# Fitting a nanobody to a single-stranded DNA-binding protein

A phenylalanine on a beta strand lay at the heart of this binding site, with leucines and isoleucines nearby and a glutamate and a lysine supplying charge. It belonged to the target, a single-stranded DNA-binding protein from Alphaproteobacteria. The binder was a 117-residue nanobody.

Target sequence: MINFAKFEVIGNVGAIQASGNVTHLKIASNFRRKNGEEWVDDTNWNRVTIFNERYRKTIAERLRVGDLIFAEGTMRDTSYEREGETVFTTDQIVEKFGILSSNARAD

Starting nanobody: QLQLVESGGGLVQAGGSMRLSCAASGSVEVIVSGWHRQAPGKQRELVAAITRYSTYYDDSVKGRFTISRDNTKNTVYLQMNSLKVEDTAVYYCARWTFYDDVWIDYWGQGTQVTVSS

Predicted complex (target, then binder):
């Protein structure tokens, strides 16, 4: 795929993972899927990647799992090493980020 | 600066309809427009939002509420159909934008919606 497209997401934060110079947010959405003969509840995880230090600070100080956010940016291919294997992924790199709704107090 | 004025609230019977309007004064380019509500004793919750590309609805209002906007009037609407008593709340118009890469929100003063049985 030629990965030259932009993304925009409004969604609820399912996980926040900060490491080094990068923060990953997993945006959770619930759906029902067929598992054999039954319908079960399941969750999609849509990951966005934040390098912007101002946003990373805001996320660390204010963002909570369950908060509703807006994010937009670009998609691009990347690769990394895992157990001696090169793994190729498509990243969603955040260029603009904001919190739309939170249950946490802002003090 | 952006100033937001809500209108259209009031008293309505369950099953009825009501349209809220949010007119903005000012020339700020907005990224997200939306509506929150706050029922007595509860926290403010986002009800609906609209961007250039898409809309968002809370599960409690999907299929009953519709957000739309008229860019020529700088106005955002919330059409509320099949109203329920639990929709009773103060409804707040909100808009979000970036200024120098800072996420900024603007809020109206709110309009009361009361749904009677």
């Amino acid at each position: 795929m030629i990965n030259f497209a932009k993304f925009e997401v409004i969604g609820n934060v399912g996980a926040i993972q900060a490491s080094g110079n990068v923060t990953h947010l997993k945006i959770a959405s619930n759906f029902r899927r067929k598992n054999g003969e039954e319908w079960v509840d399941d969750t999609n995880w849509n990951r966005v990647t934040i390098f912007n230090e101002r946003y990373r600070k805001t996320i660390a100080e204010r963002l909570r799992v369950g908060d509703l956010i807006f994010a937009e940016g670009t998609m691009r291919d990347t690769s990394y090493e895992r157990e001696g294997e090169t793994v190729f992924t498509t990243d969603q790199i955040v260029e603009k980020f904001g919190i739309l709704s939170s249950n946490a107090r802002a003090d | 600066q952006l100033q937001l004025v809500e209108s259209g609230g009031g008293l309505v019977q369950a099953g009825g309809s009501m349209r809220l309007s949010c007119a903005a004064s000012g020339s700020v380019e907005v990224i997200v427009s939306g509506w929150h509500r706050q029922a007595p004793g509860k926290q403010r919750e986002l009800v609906a939002a609209i961007t250039r590309y898409s809309t968002y609805y809370d599960d409690s209002v999907k299929g009953r509420f519709t957000i739309s906007r008229d860019n020529t009037k700088n106005t955002v609407y919330l059409q509320m159909n099949s109203l329920k008593v639990e929709d009773t709340a103060v409804y707040y118009c909100a808009r979000w934008t970036f200024y120098d890469d800072v996420w900024i929100d603007y809020w109206g003063q709110g309009t009361q919606v009361t749904v009677s049985s």

All structures and binding outcomes here were computed predictions, not measurements. Residues are numbered sequentially along each chain, without an antibody numbering scheme.

At the start, the nanobody's CDR1 loop rested on target F70 and L100, CDR2 covered target E8, I10, L68 and F70, and CDR3 lay along the target strand from K96 to L100. Each mutant was made from the best design so far, the incumbent, and compared with it.

1. Against the target, the T51K form was predicted to perform worse than the incumbent. In CDR2, T51 had hydrogen-bonded to target E8 and packed against both E8 and F70. Lysine kept the packing and formed a salt bridge with E8. The charges matched, but fitting a long, charged side chain beside an aromatic ring may have cost more than the pairing returned.

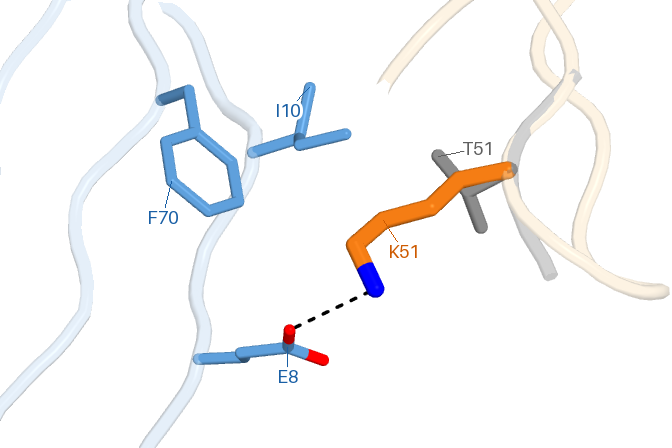
T51K near target E8, I10 and F70, with the old binder laid onto the new pose, the old side chain gray, the new one orange and target residues blue. These views use one predicted model apiece and draw its polar contacts as dashes; a bond that most other predictions lack is treated as absent in the text.

2. Y56T with D100F: no change in predicted binding. The CDR2 tyrosine had lain against target I10 and L68, contacts the shorter threonine lost. In CDR3, D100 had only grazed target R54, and phenylalanine found no lasting partner. The contacts did not explain why the lost packing went unpunished, and the incumbent stayed.

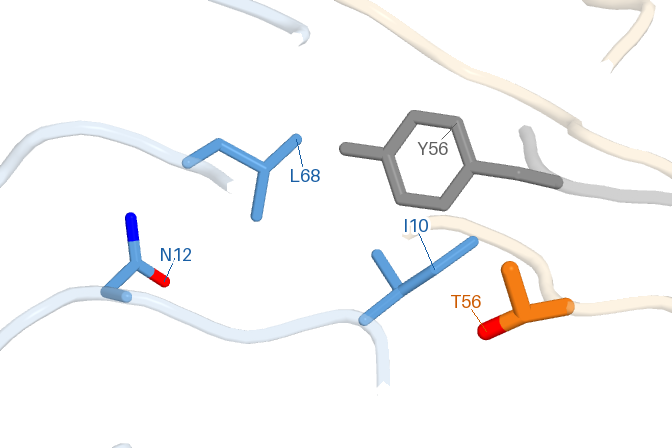
Y56T beside target I10, N12 and L68.

3. The computed binding verdict for T51N in the binder: worsened. Asparagine gave up threonine's hydrogen bond to target E8 and its packing with E8 and F70, touching target I10 instead. A salt bridge appeared between binder D101 and target K96, but it apparently could not make up for the changes around CDR2.

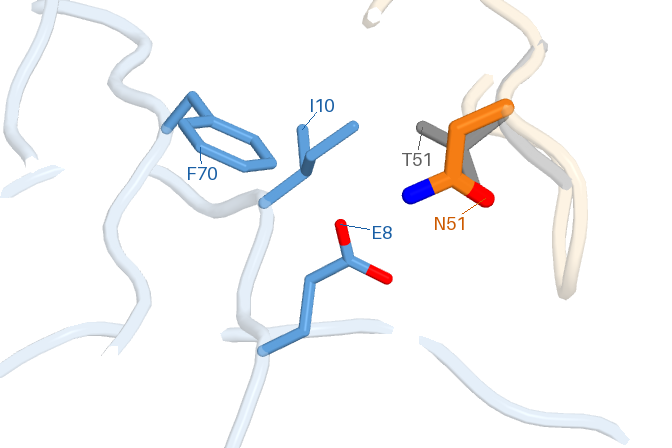
T51N with target E8, I10 and F70, the old binder overlaid on the new pose.

4. The form carrying T51Q and F98W was modelled on a par with the incumbent. Glutamine preserved the hydrogen bond to target E8 and the contact with F70. In CDR3, tryptophan stayed against target K96 but traded F97 for Y55. Binder R52 also gained a salt bridge to target E8, and binder D101 a hydrogen bond to target Y55. These extra polar contacts brought no net benefit, and neither change was kept.

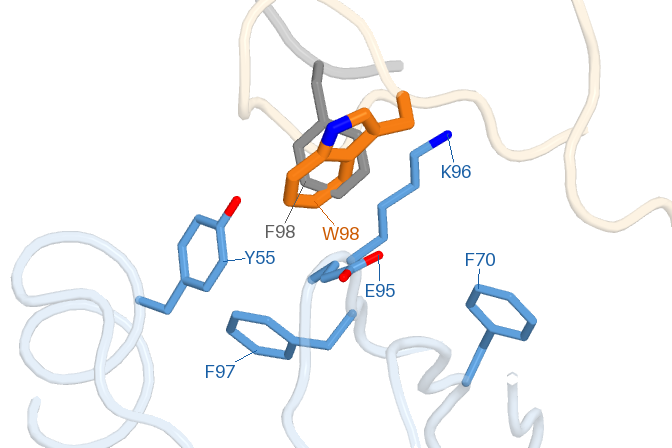
F98W among target Y55, F70, K96 and F97.

5. W96K with F98W: a worse binder in the prediction. The original CDR3 rings had covered the target strand, binder W96 against L100 and binder F98 against K96 and F97. The mutant could not be placed reliably on the target. Because F98W had been tolerated in the previous pairing, suspicion fell on putting a charge beside a leucine, though that change was not isolated.

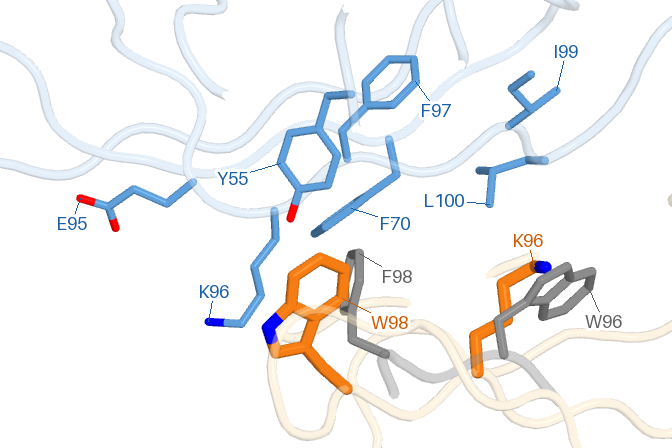
W96K and F98W with target Y55, F70, K96, F97 and L100.

6. With W103S in the binder, predicted binding held steady. This CDR3 tryptophan had packed against target F70, G98 and L100 and hydrogen-bonded to the backbone of I99. Serine bonded to the backbone of target F97 instead, while binder F98 lost touch with that residue. Target K96 gained a salt bridge from binder E29 and packing from I31, though binder R52 brought a like charge close. The rearrangement may have offset the missing ring, but the incumbent remained.

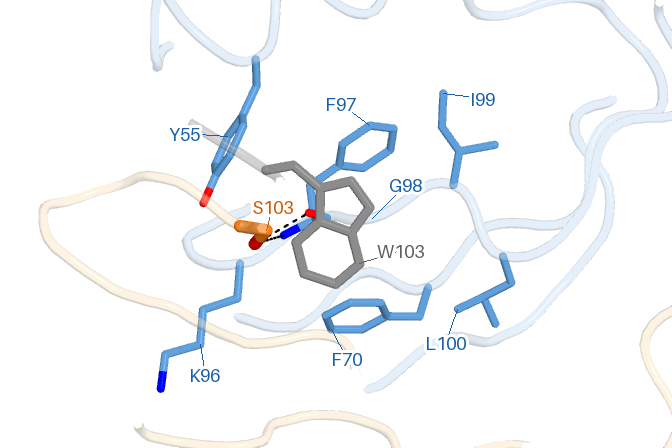
W103S near target F70, F97, G98, I99 and L100.

7. The V32W and W96F form was expected to bind less well than the incumbent. V32 in CDR1 had touched target F70 and L100, sharing that leucine with binder W96. No dependable binding arrangement emerged for the mutant. Both replacements were hydrophobic, so shape was a plausible culprit, perhaps through tryptophan crowding a space that suited valine.

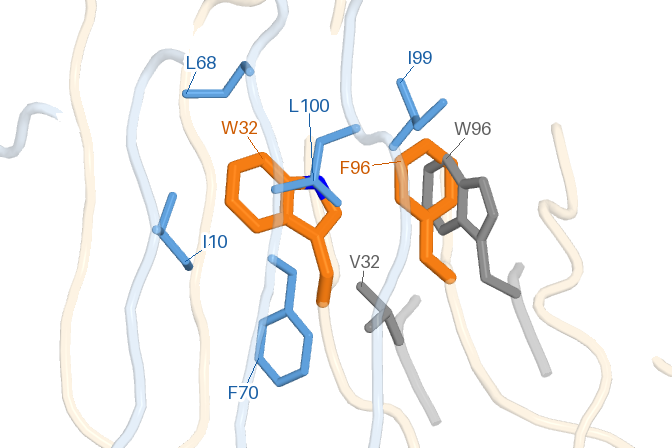
V32W and W96F with target I10, L68, F70, I99 and L100.

8. I31L with V32N: weaker predicted binding. Both CDR1 residues had rested on target F70, with V32 also reaching L100, and the mutant's position on the target was too uncertain to read contacts from. A polar amide is generally a poor partner for such a greasy surface, although the different branching of leucine could also have mattered.

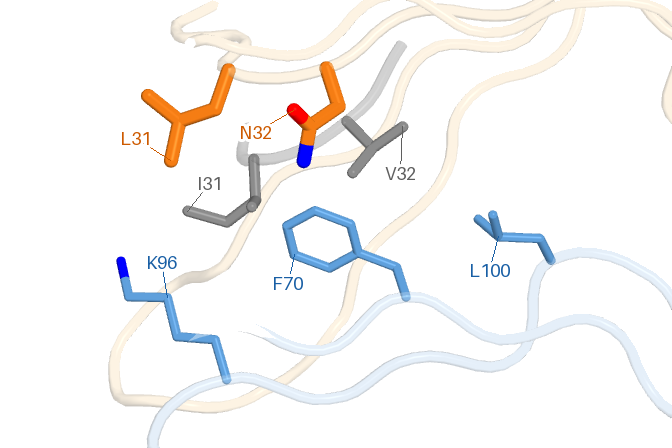
I31L and V32N beside target F70, K96 and L100.

9. The modelled verdict on W103V: binding was steady. The nanobody shifted, and valine packed against target F70, K96 and F97 with a backbone hydrogen bond to Y55, giving up tryptophan's contacts from G98 to L100. Binder W96 reached target F70, binder E29 and I31 engaged target K96, and binder F98 left target F97. The interface again seemed able to reorganize around a smaller residue, but the change was not retained.

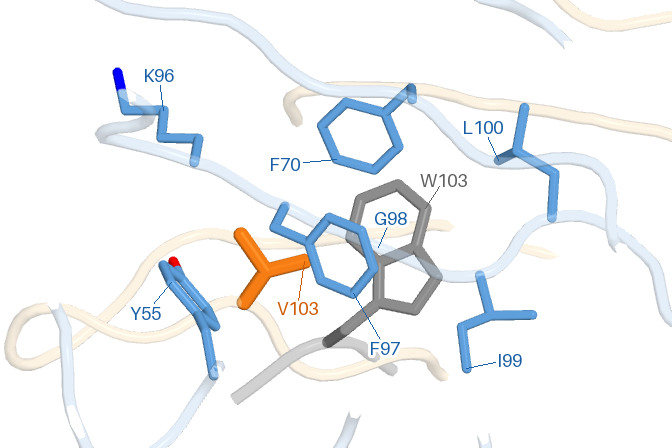
W103V among target Y55, F70, K96, F97 and L100.

10. Against the target, the I31M and W103H form was predicted to match the incumbent, which stayed. In a shifted pose, methionine kept the contact with target F70 and added K96. Histidine lay against target G98 and I99, and binder W96 took over the hydrogen bond to the I99 backbone. Binder Y56 moved from target L68 to E8. Contacts were redistributed with no evident gain.

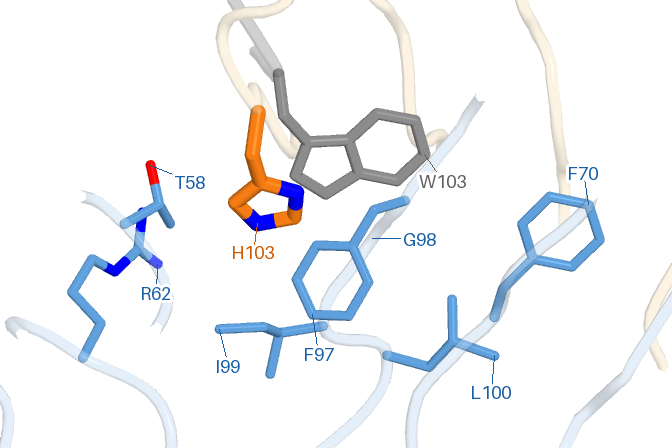
W103H near target F70, F97, G98, I99 and L100.

11. F98R: no change in computed binding. Arginine still packed against target K96 but lost F97, and both it and binder R52 placed positive charge near that lysine. New contacts from binder I31 to target K96 and from binder D101 to target N52 may have balanced the repulsion. The change was not kept, though it suggested that position 98 did not need a ring.

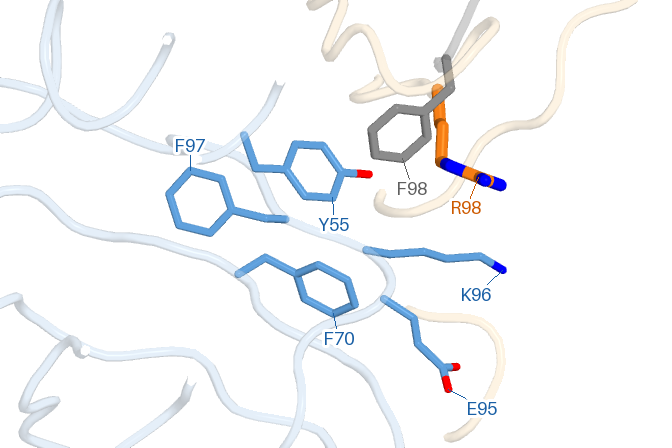
F98R with target Y55, F70, E95, K96 and F97.

12. For Y53E in the binder, the predicted verdict was steady. The CDR2 tyrosine had packed against target E8, and glutamate did likewise. Two neighboring acids might be expected to repel, but no penalty showed, and the contacts did not reveal why. The starting design remained the incumbent.

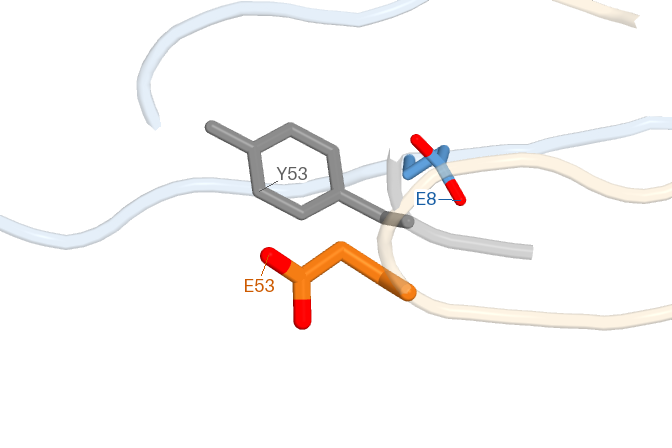
Y53E beside target E8.

13. The form with V30I and Y53H was predicted to outperform the incumbent. Position 30 in CDR1 made no lasting target contact as either valine or isoleucine, and histidine at 53 packed against target E8 as tyrosine had. The contacts did not explain the gain, and neither change could be credited alone. Both were carried forward in the new incumbent.

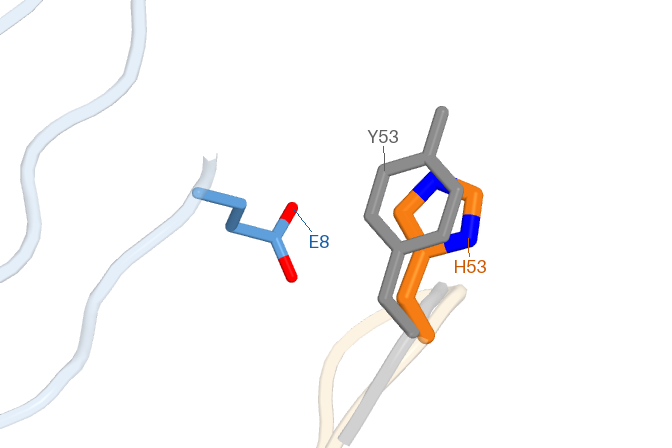
Y53H beside target E8, with the old binder superimposed on the new pose.

14. T51A: a better binder by prediction. Alanine kept the contact with target F70 but surrendered threonine's hydrogen bond and packing with E8. Its CDR2 neighbors stepped in: H53 and S54 made backbone hydrogen bonds to target E8, and the serine's side chain bonded to it too. Framework residue L46 lost contact with target L68. The smaller side chain plausibly let the loop settle around the glutamate, and T51A joined the incumbent.

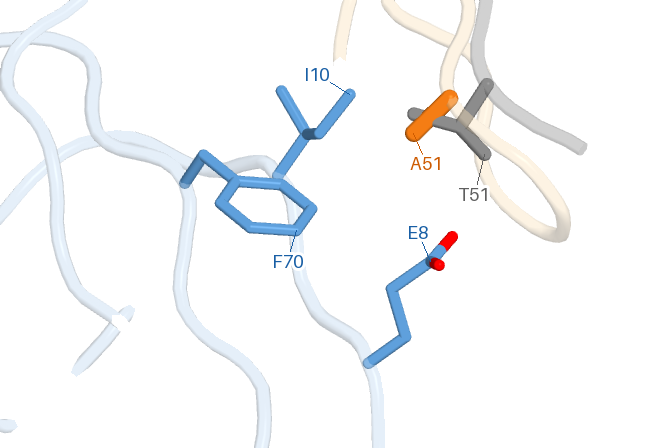
T51A with target E8, I10 and F70.

15. The computed verdict for D101E: binding stayed level. In the current incumbent, this CDR3 aspartate formed a salt bridge with target K96. Glutamate, with the same charge on a longer arm, lost that bridge and only brushed target R54. The bridge therefore seemed to contribute little, as is common for exposed charge pairs. Aspartate stayed.

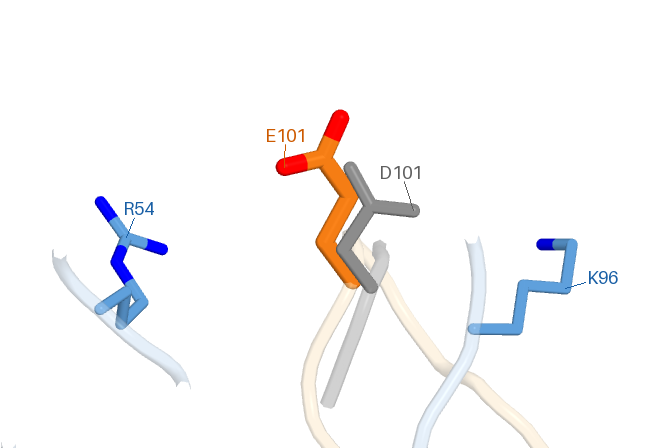
D101E near target R54 and K96.

16. Against the target, the W96V form was modelled as roughly equal to the incumbent. Valine lost tryptophan's contact with target L100. Binder V32 also left that leucine, and binder W103 lost its hydrogen bond to the target I99 backbone. Polar contacts may have compensated, since binder R52 made a backbone hydrogen bond to target E8, while binder D101 bonded to target N52 and paired with R54. The incumbent kept its tryptophan.

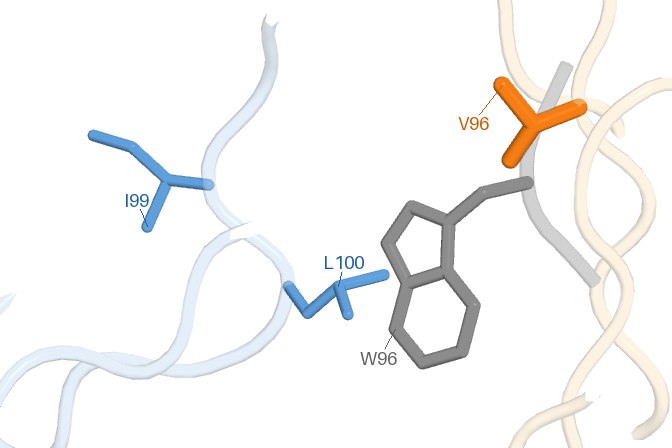
W96V beside target I99 and L100.

17. D105Q: no difference in expected binding. Neither aspartate nor glutamine at this CDR3 position made a persistent contact with the target. Removing a charge outside the contact surface apparently mattered little, and the change was left behind.

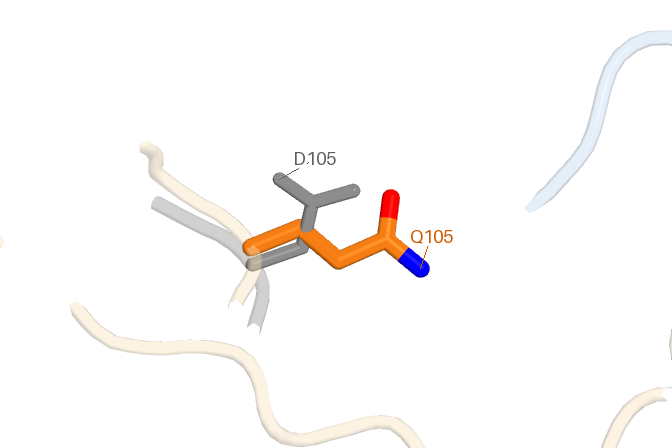
D105Q, with no target residue close enough to be drawn.

18. With F98L in the binder, predicted binding improved. Leucine kept the packing against target K96 and let go of F97. Further along CDR3, D101 gained hydrogen bonds to target N52 and Y55 and packed against R54. A smaller, uncharged side chain may have helped the loop approach the target helix, although D101 had gained some of these bonds in earlier mutants without a net benefit. F98L entered the incumbent.

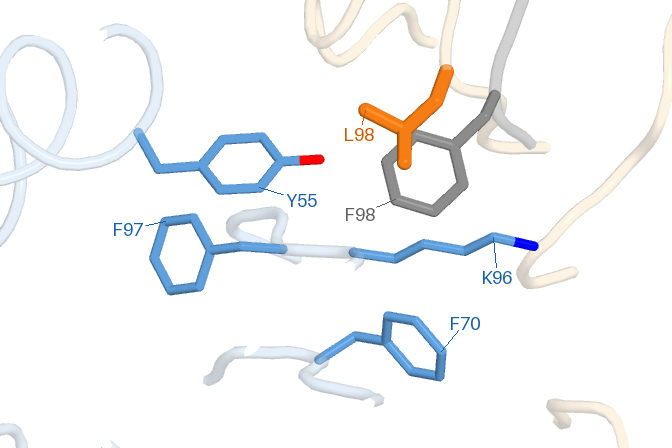
F98L among target Y55, F70, K96 and F97.

19. The A51H form was predicted to perform far worse than the incumbent. Where alanine had touched only target F70, histidine also packed against E8 and hydrogen-bonded to E72. Binder R52 gained a salt bridge to target E72 but came near the like charge of target K96. Meanwhile, target E8 lost its packing with binder H53 and its backbone hydrogen bond with S54. The ring probably disturbed the close CDR2 fit that alanine had allowed, and alanine stayed.

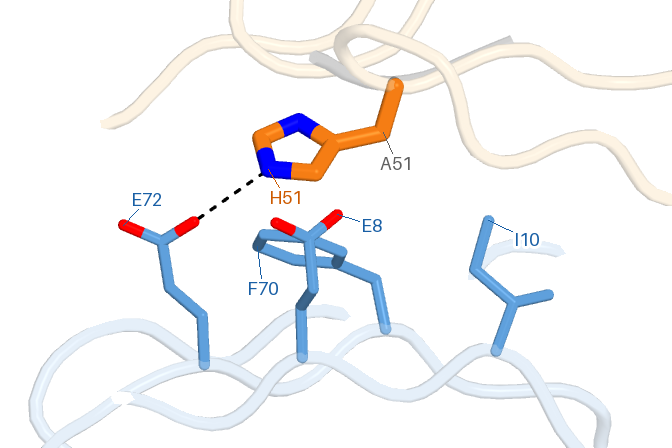
A51H with target E8, I10, F70 and E72.

The best design overall was mutant 18, carrying V30I, T51A, Y53H and F98L. Its predicted binding was far better than that of the starting nanobody, and its interface was modelled with moderate confidence.

Final nanobody: QLQLVESGGGLVQAGGSMRLSCAASGSVEIIVSGWHRQAPGKQRELVAAIARHSTYYDDSVKGRFTISRDNTKNTVYLQMNSLKVEDTAVYYCARWTLYDDVWIDYWGQGTQVTVSS

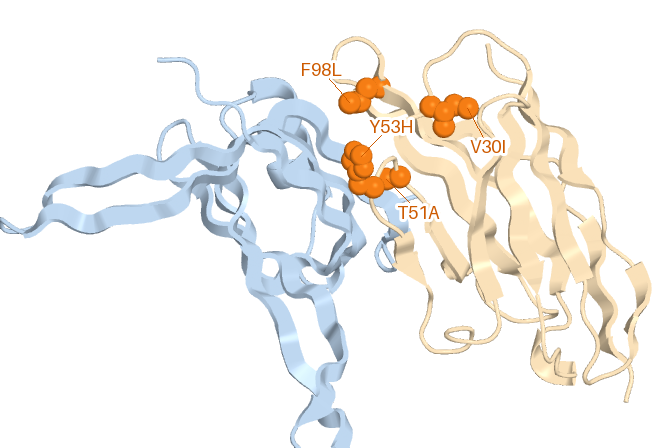
The whole final complex, with the target pale blue, the binder pale orange and the side chains that differ from the start as orange spheres.

Taken together, the predictions favored a binder that laid hydrophobic side chains over target F70 and L100. Binder I31, V32, W96 and W103 supplied that cover, with Y56 against target I10 and L68. Several of the large rings could be replaced at no evident cost. However, every pair of changes that put a bulky or polar residue at binder position 32, or lysine at 96, fared worse, making those choices ones to avoid even though none was tested alone.

Around target E8, the predictions favored a small residue at binder position 51, with H53 and S54 providing the hydrogen bonds. Histidine at 53 was supported only together with isoleucine at 30. Alanine did best at 51, while lysine, asparagine and especially histidine were unfavorable, and glutamine merely broke even in a paired change. In CDR3, the preference was for leucine at 98 against target K96, with binder D101 reaching target N52, R54 and Y55. An added salt bridge was no guarantee of better predicted binding, and both gains traceable to a single change came from a smaller, nonpolar side chain whose neighbors then made new hydrogen bonds.